Scientist: The target is acyl carrier protein from Stutzerimonas nitrititolerans: MAIVTSQEIKNAFLKANVDFDINTLKADVAFREQGVDSLDFATLLLSIEEAFGVSIPDDKMESLQTIDQICSFVVEHTA

The starting design is a 77-residue minibinder: HPFFFLSFLKYQGPVGQEVAERLIRNHPEAIEIFERMSRREVMRIILDVFHEARKRGEPLDPEKIEREIVRKAEERQ

Predicted structure:
């Protein structure tokens, strides 16, 4: 089972069409507390689905508020 | 998911909600096209339209966004 680091998540975000600098993101801070709006947030999650081949259920999107939480989700759902 | 397209569009905020209402009223055929698409393809289209509109630096215009969404639905058919 592979470990997914916050840097690997940020690397996937680099392909996302968002309007802010990915490198400013802190891994343990909620996206909305870092100025990521709903449009950019949805765009980031889509880039994760595409990069890691996972599906994020609609009702799960609200629980994935940090890069660390996305790391855990990807590890759990790629096994 | 028969309602994913409209739900995701409304998720984008008040402009998205107005665009959804306009599509239901004016372009039900476009909604049918999107309901046959995969979730990821629907998300890609909606997000691309909203990002392009925001990059133009103008206030988001529901009528213009509506037209772009209809155009993309027709291109994918």
């Amino acid at each position: 089972m592979a470990i997914v680091t916050s840097q690997e998540i940020k690397n996937a975000f680099l392909k996302a069409n968002v309007d802010f600098d990915i490198n400013t993101l802190k891994a343990d801070v909620a996206f909305r507390e870092q100025g990521v709006d709903s449009l950019d947030f949805a765009t980031l999650l889509l880039s994760i689905e595409e990069a890691f081949g996972v599906s994020i259920p609609d009702d799960k999107m609200e629980s994935l508020q940090t890069i660390d939480q996305i790391c855990s989700f990807v590890v759990e759902h790629t096994a | 998911h028969p309602f994913f397209f409209l739900s995701f569009l409304k998720y984008q905020g008040p402009v998205g909600q107005e665009v959804a209402e306009r599509l239901i009223r004016n372009h039900p055929e476009a909604i049918e096209i999107f309901e046959r698409m995969s979730r990821r393809e629907v998300m890609r289209i909606i997000l691309d339209v909203f990002h392009e509109a925001r990059k133009r630096g103008e206030p988001l215009d529901p009528e213009k966004i509506e037209r772009e969404i209809v155009r993309k639905a027709e291109e994918r058919q």

Where do they meet?

Colleague: The binder's fourth helix covers target Leu39, Ala42 and Leu46, a hydrophobic strip ringed by acidic residues. Its first helix reaches target Ser38 and Asp58. All structures and effects here are computed rather than measured, resting on a model's rating of the interface.

Scientist: The first step edits the binder with Arg40Trp/His51Met. Arg40 salt-bridges target Glu49, and His51 hydrogen-bonds to target Asn17 and Thr43. What happens?

Colleague: Predicted affinity falls sharply, and no reliable pose emerges. Lost polar pairing may be responsible, at either position.

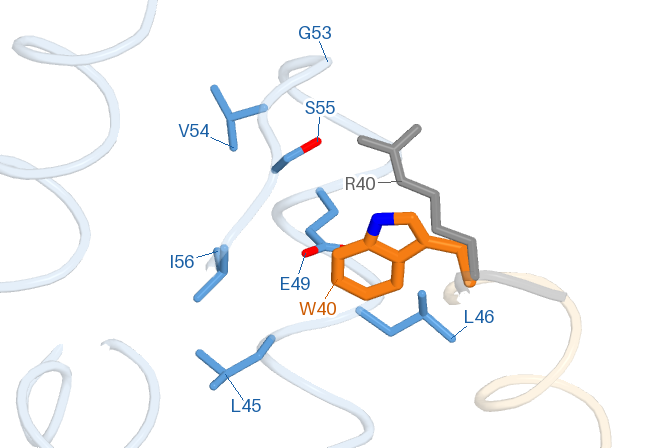
Arg40Trp overlaid on the earlier pose near target Leu46 and Glu49, with the old side chain gray, the new orange and target residues blue. Only one of the repeated predictions is pictured each time, with dashes for its possible hydrogen bonds; the text counts only contacts that most of the models share.

Scientist: And His51Phe alone, replacing that same hydrogen-bonding ring?

Colleague: It scores below the start, with its placement uncertain. Phenylalanine keeps a ring but cannot make those hydrogen bonds, which suggests they matter.

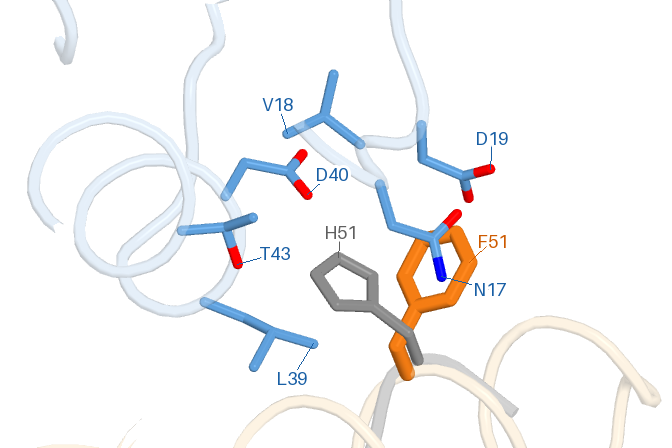
His51Phe near target Asn17, Leu39 and Thr43.

Scientist: What about Arg40Tyr? Besides its salt bridge, Arg40 touches target Leu46 and the Val54 backbone.

Colleague: It is predicted to be harmless, but is not kept. Tyrosine lies against Leu46 and hydrogen-bonds to target Glu50, perhaps offsetting the salt bridges lost by binder Arg40 and Arg44.

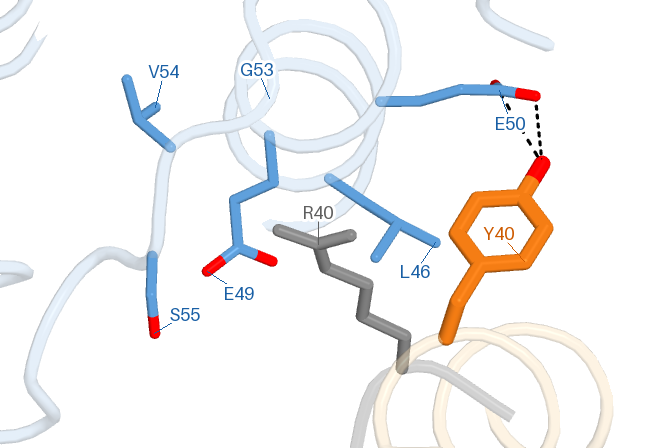
Arg40Tyr near target Leu46, Glu49 and Glu50.

Scientist: Next is His1Arg/Arg39Gln/Met43Ile/Lys55Thr. On the target, His1 grazes Asp58, Arg39 pairs with Glu49, Met43 touches Leu46, and Lys55 bonds to Asn17.

Colleague: The predicted effect is strongly negative, leaving no trustworthy pose. Removing Arg39's charge is one possible cause among several.

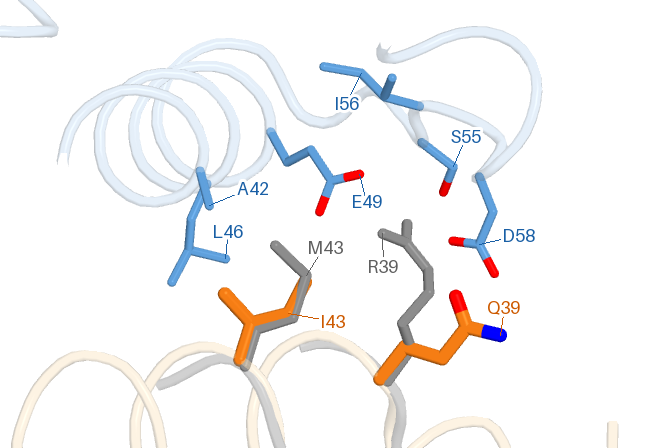
Arg39Gln/Met43Ile overlaid on the earlier pose near target Leu46 and Glu49.

Scientist: What does Lys55Ser do, given lysine's hydrogen bond to target Asn17?

Colleague: Predicted affinity holds level, and the start remains the running best. Serine finds no lasting partner, so that bond seems dispensable.

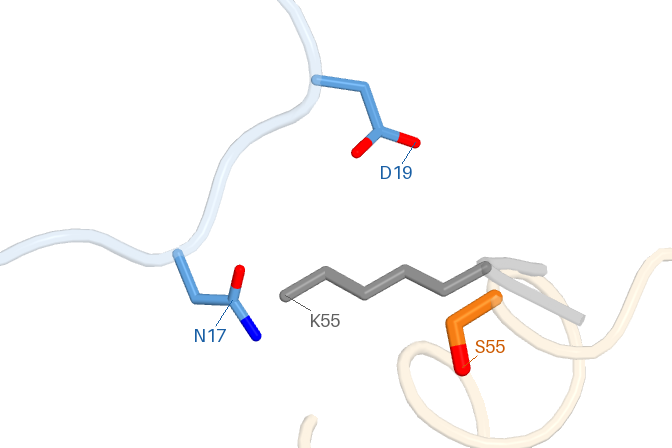
Lys55Ser near target Asn17 and Asp19.

Scientist: And Arg40Lys/Leu47Trp? Arg40 pairs with target Glu49, while Leu47 nestles among target Ala42, Thr43 and Leu46.

Colleague: This scores far below the start and cannot be placed confidently. Tryptophan may be too bulky for the strip, though lysine could contribute.

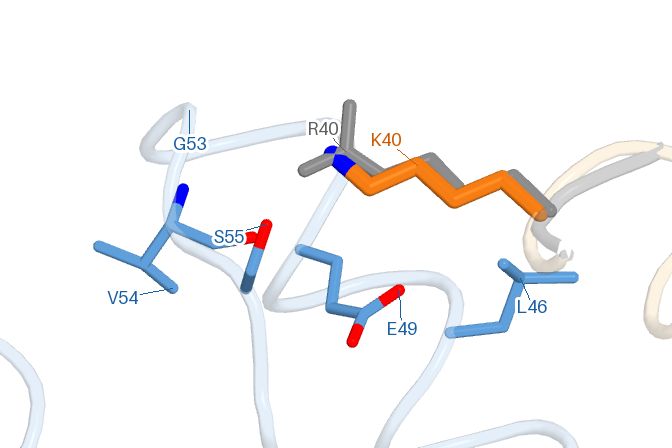
Arg40Lys overlaid on the earlier pose near target Glu49 and Val54.

Scientist: How about Val42Ala/Met43Arg? Binder Val42 has no regular partner, and Met43 rests on target Leu46.

Colleague: The predicted effect is neutral, and neither edit stays. Arg43 reaches target Glu49, Asp58 and the Ile56 backbone, but binder Arg39 and Arg40 lose their Glu49 bridges. Apparently the arginines just trade partners.

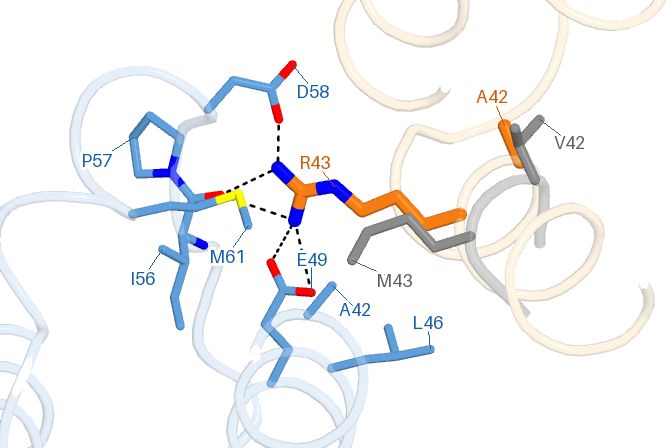
Val42Ala/Met43Arg near target Glu49, Ile56 and Asp58.

Scientist: Then Arg39Tyr/Met43Phe, where Arg39 holds target Glu49 and the Ile56 backbone, and Met43 meets Leu46?

Colleague: It is predicted to bind much more weakly, with no dependable pose. Lost charge or crowding by the rings could explain that.

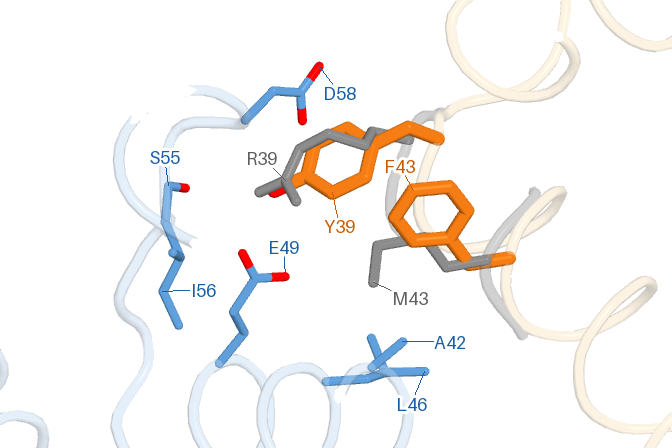
Arg39Tyr/Met43Phe overlaid on the earlier pose near target Leu46 and Glu49.

Scientist: What of Arg44Tyr? Arg44 lies across target Leu46 and salt-bridges Glu50.

Colleague: Predicted affinity falls steeply, and the new contacts are uncertain. This position probably suits a flexible, positive side chain better than a rigid ring.

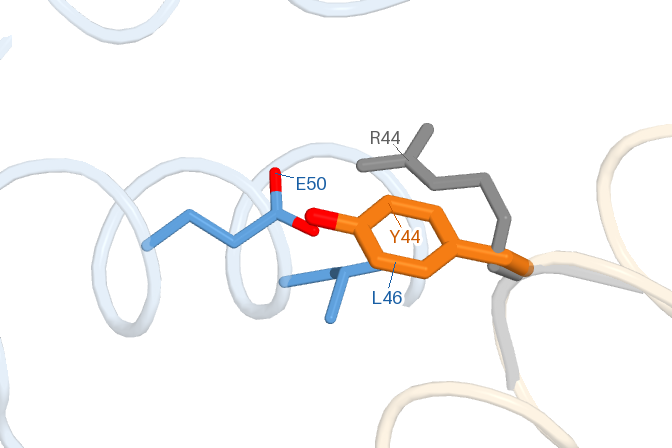
Arg44Tyr overlaid on the earlier pose near target Leu46 and Glu50.

Scientist: Next is Phe4Gln/Lys55Arg. Phe4 leans on target Asp58, and Lys55 bonds to target Asn17.

Colleague: Predicted affinity rises, making this the running best. Arg55 keeps the Asn17 bond and adds a salt bridge to target Asp19, while Gln4 only brushes Asp58. Binder Gln12 gains a bond to target Ser38. The new bridge plausibly helps, but neither edit is isolated.

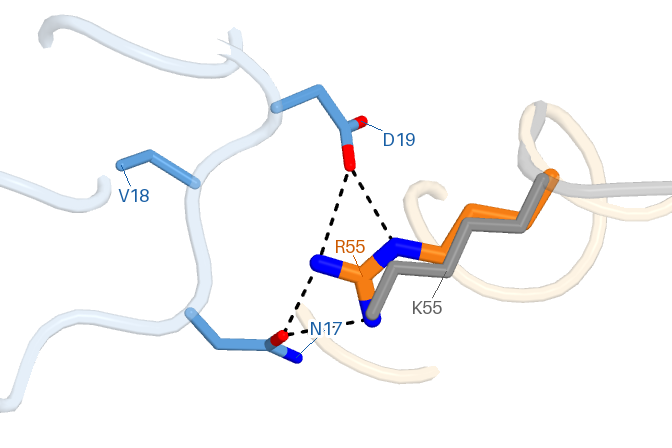
Lys55Arg near target Asn17 and Asp19.

Scientist: From there, Phe8His/Gln12Glu? Phe8 touches target Ala42, and Gln12 has that Ser38 bond.

Colleague: The pair is predicted to be helpful and carries forward. His8 meets target Met61 and hydrogen-bonds to Glu62 and the Asp58 backbone, while Glu12 disengages. Binder Arg39 gains a bridge to Asp58. These polar contacts may outweigh those lost.

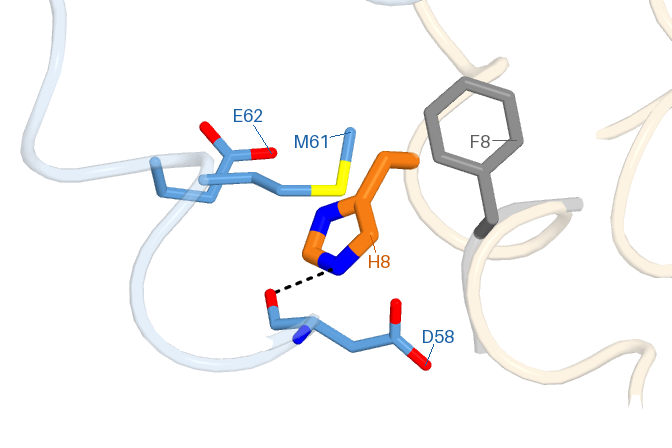
Phe8His near target Asp58, Met61 and Glu62, with the old binder overlaid on the new pose.

Scientist: Now His8Phe/Tyr11Phe/Glu12Leu/His51Gln. His8 has those contacts, Tyr11 skims target Asp37 and Ser38, Glu12 is unpaired, and His51 bonds to target Asn17, Asp19 and Thr43.

Colleague: This scores above the running best and replaces it. On the target, Phe8 returns to Ala42, Phe11 meets Ser38, Phe41 and Met61, and Leu12 covers Leu39. Gln51 bonds to Asn17, Asp40 and Thr43. Added hydrophobic contact with hydrogen bonding preserved is a likely reason, though the credit cannot be divided.

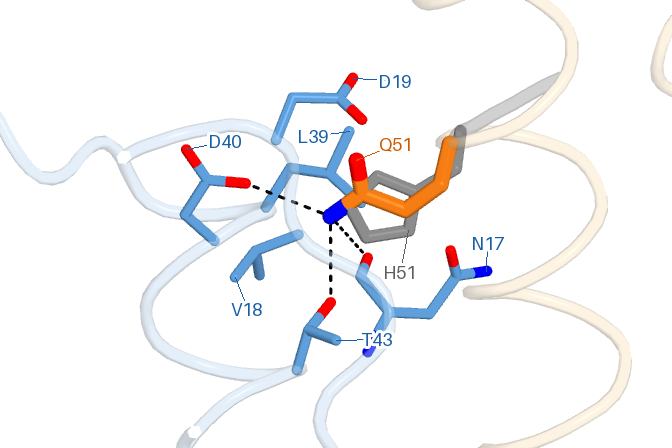
His51Gln near target Asn17, Asp40 and Thr43.

Scientist: And Arg39Ile/Gln51Thr? Arg39 bridges target Glu49 and Asp58, and Gln51 makes the bonds you just described.

Colleague: It is predicted to be very harmful. Ile39 loses touch with the target, and Thr51 retains only Leu39. Presumably isoleucine lacks the charge and threonine the reach.

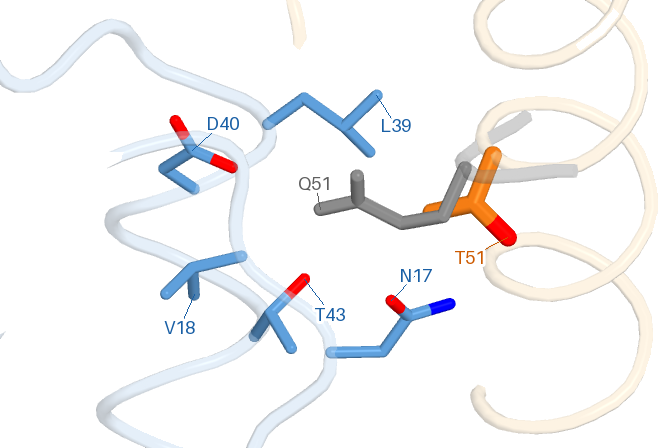
Gln51Thr near target Asn17, Leu39 and Thr43.

Scientist: What about Ile24Arg, in the binder's second helix, where isoleucine has no stable target contact?

Colleague: Predicted affinity is essentially unchanged, and the edit is dropped. Arginine finds no partner either, probably being too far away.

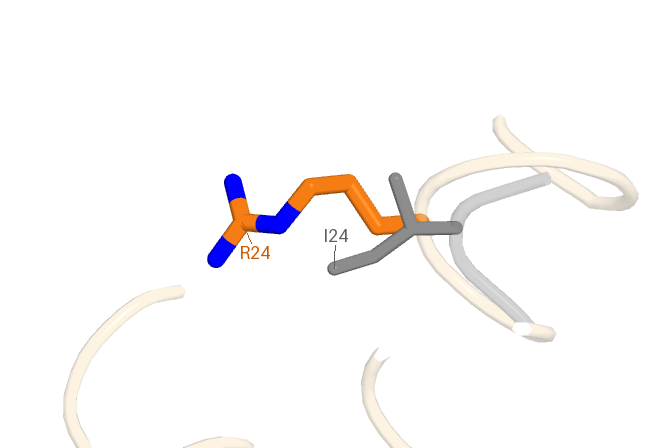
Ile24Arg, with no target residue close enough to draw.

Scientist: And Leu12Val, at the contact with target Leu39?

Colleague: It is predicted to bind more tightly and becomes the running best. Val12 still touches Leu39, and its backbone bonds to target Ser38. Binder Ser7 and Lys10 engage target Asp58, although binder Phe8, Phe11 and Arg40 lose some packing. The smaller side chain may let the first helix settle differently.

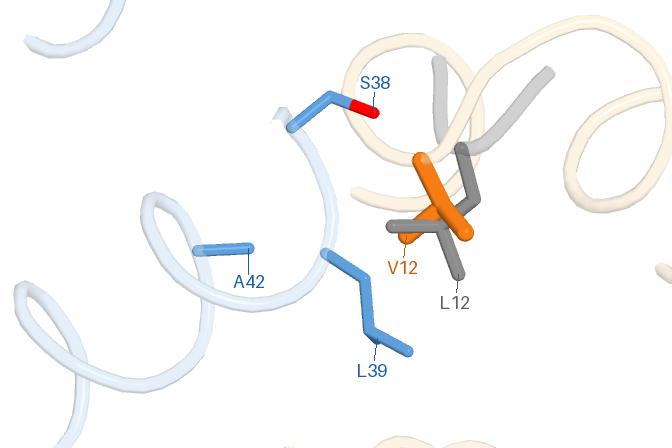
Leu12Val near target Ser38, Leu39 and Ala42.

Scientist: Next is Gln4Met/Lys10Arg/Phe11Leu/Arg40Lys. On the target, Gln4 brushes Asp58, Lys10 salt-bridges it, Phe11 covers Asp58, Met61 and Glu62, and Arg40 bridges Glu49.

Colleague: The predicted effect is large and negative. Met4 and Arg10 disengage, Leu11 touches target Phe41, Ala42 and Met61, and Lys40 stays beside Glu49 without bridging it. Keeping the charge apparently need not preserve a salt bridge, but no single edit can be blamed.

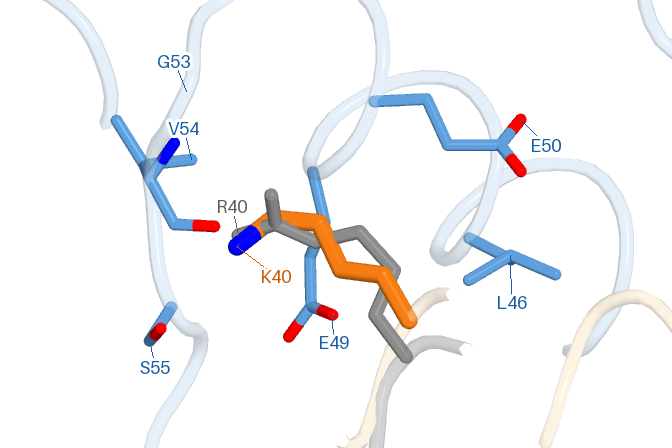
Arg40Lys near target Leu46, Glu49 and Val54.

Scientist: How about Phe11Asn/Arg55Lys? Phe11 lies on that Met61 patch, and Arg55 holds target Asn17 and Asp19.

Colleague: It scores below the running best. Asn11 merely grazes target Ser38, Lys55 keeps Asn17 without the Asp19 bridge, and binder Lys10 releases Asp58. Lost packing and lost charge pairing may both contribute.

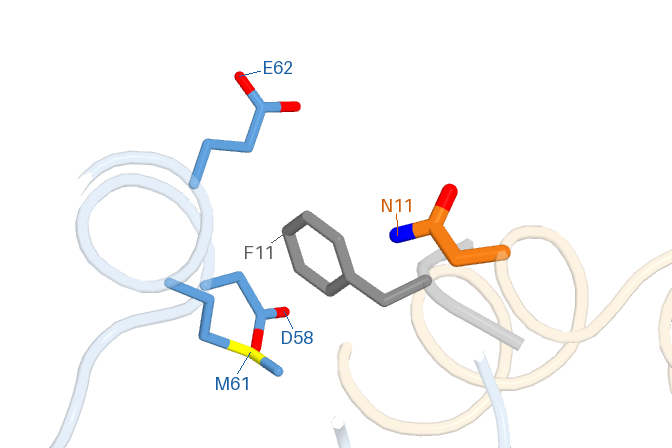
Phe11Asn near target Asp58, Met61 and Glu62.

Scientist: Which design is best overall?

Colleague: The one from the Leu12Val step, with net edits Phe4Gln/Tyr11Phe/Gln12Val/His51Gln/Lys55Arg. It scores far above the start, with a confidently predicted interface: HPFQFLSFLKFVGPVGQEVAERLIRNHPEAIEIFERMSRREVMRIILDVFQEARRRGEPLDPEKIEREIVRKAEERQ

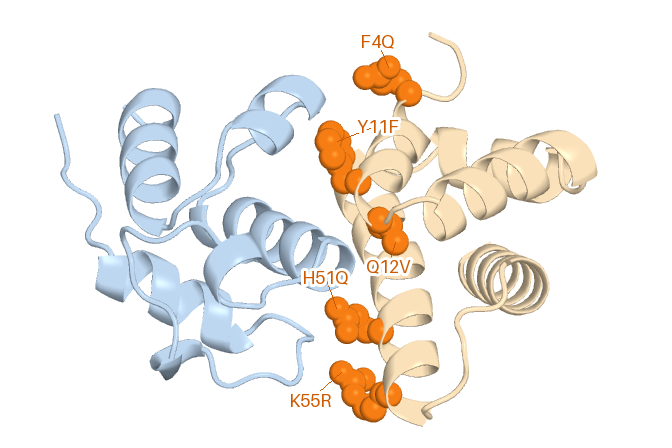
The final complex, with the target pale blue, the binder pale orange and side chains differing from the start as orange spheres.

Scientist: So what does this target want from a binder?

Colleague: The predictions favor a hydrophobic center bordered by positive charge. Binder Met43, Leu47 and Phe50 cover the target's Leu39, Ala42 and Leu46 strip. Arginines at binder positions 39, 40 and 44 face target Glu49, Glu50 and Asp58, while those at 54 and 55 face Asp37, Asp40 and Asp19. Binder position 51 suits a hydrogen-bonding side chain with reach, such as glutamine or histidine. On the first helix, they favor valine over leucine at 12, alongside Phe11 against target Met61 and Lys10 beside Asp58.

They argue against phenylalanine at 51 and tyrosine at 44, although tyrosine is tolerated at 40. On the less certain evidence of combined edits, they also disfavor uncharged residues at 39, great bulk at 47 and loss of the ring at 11.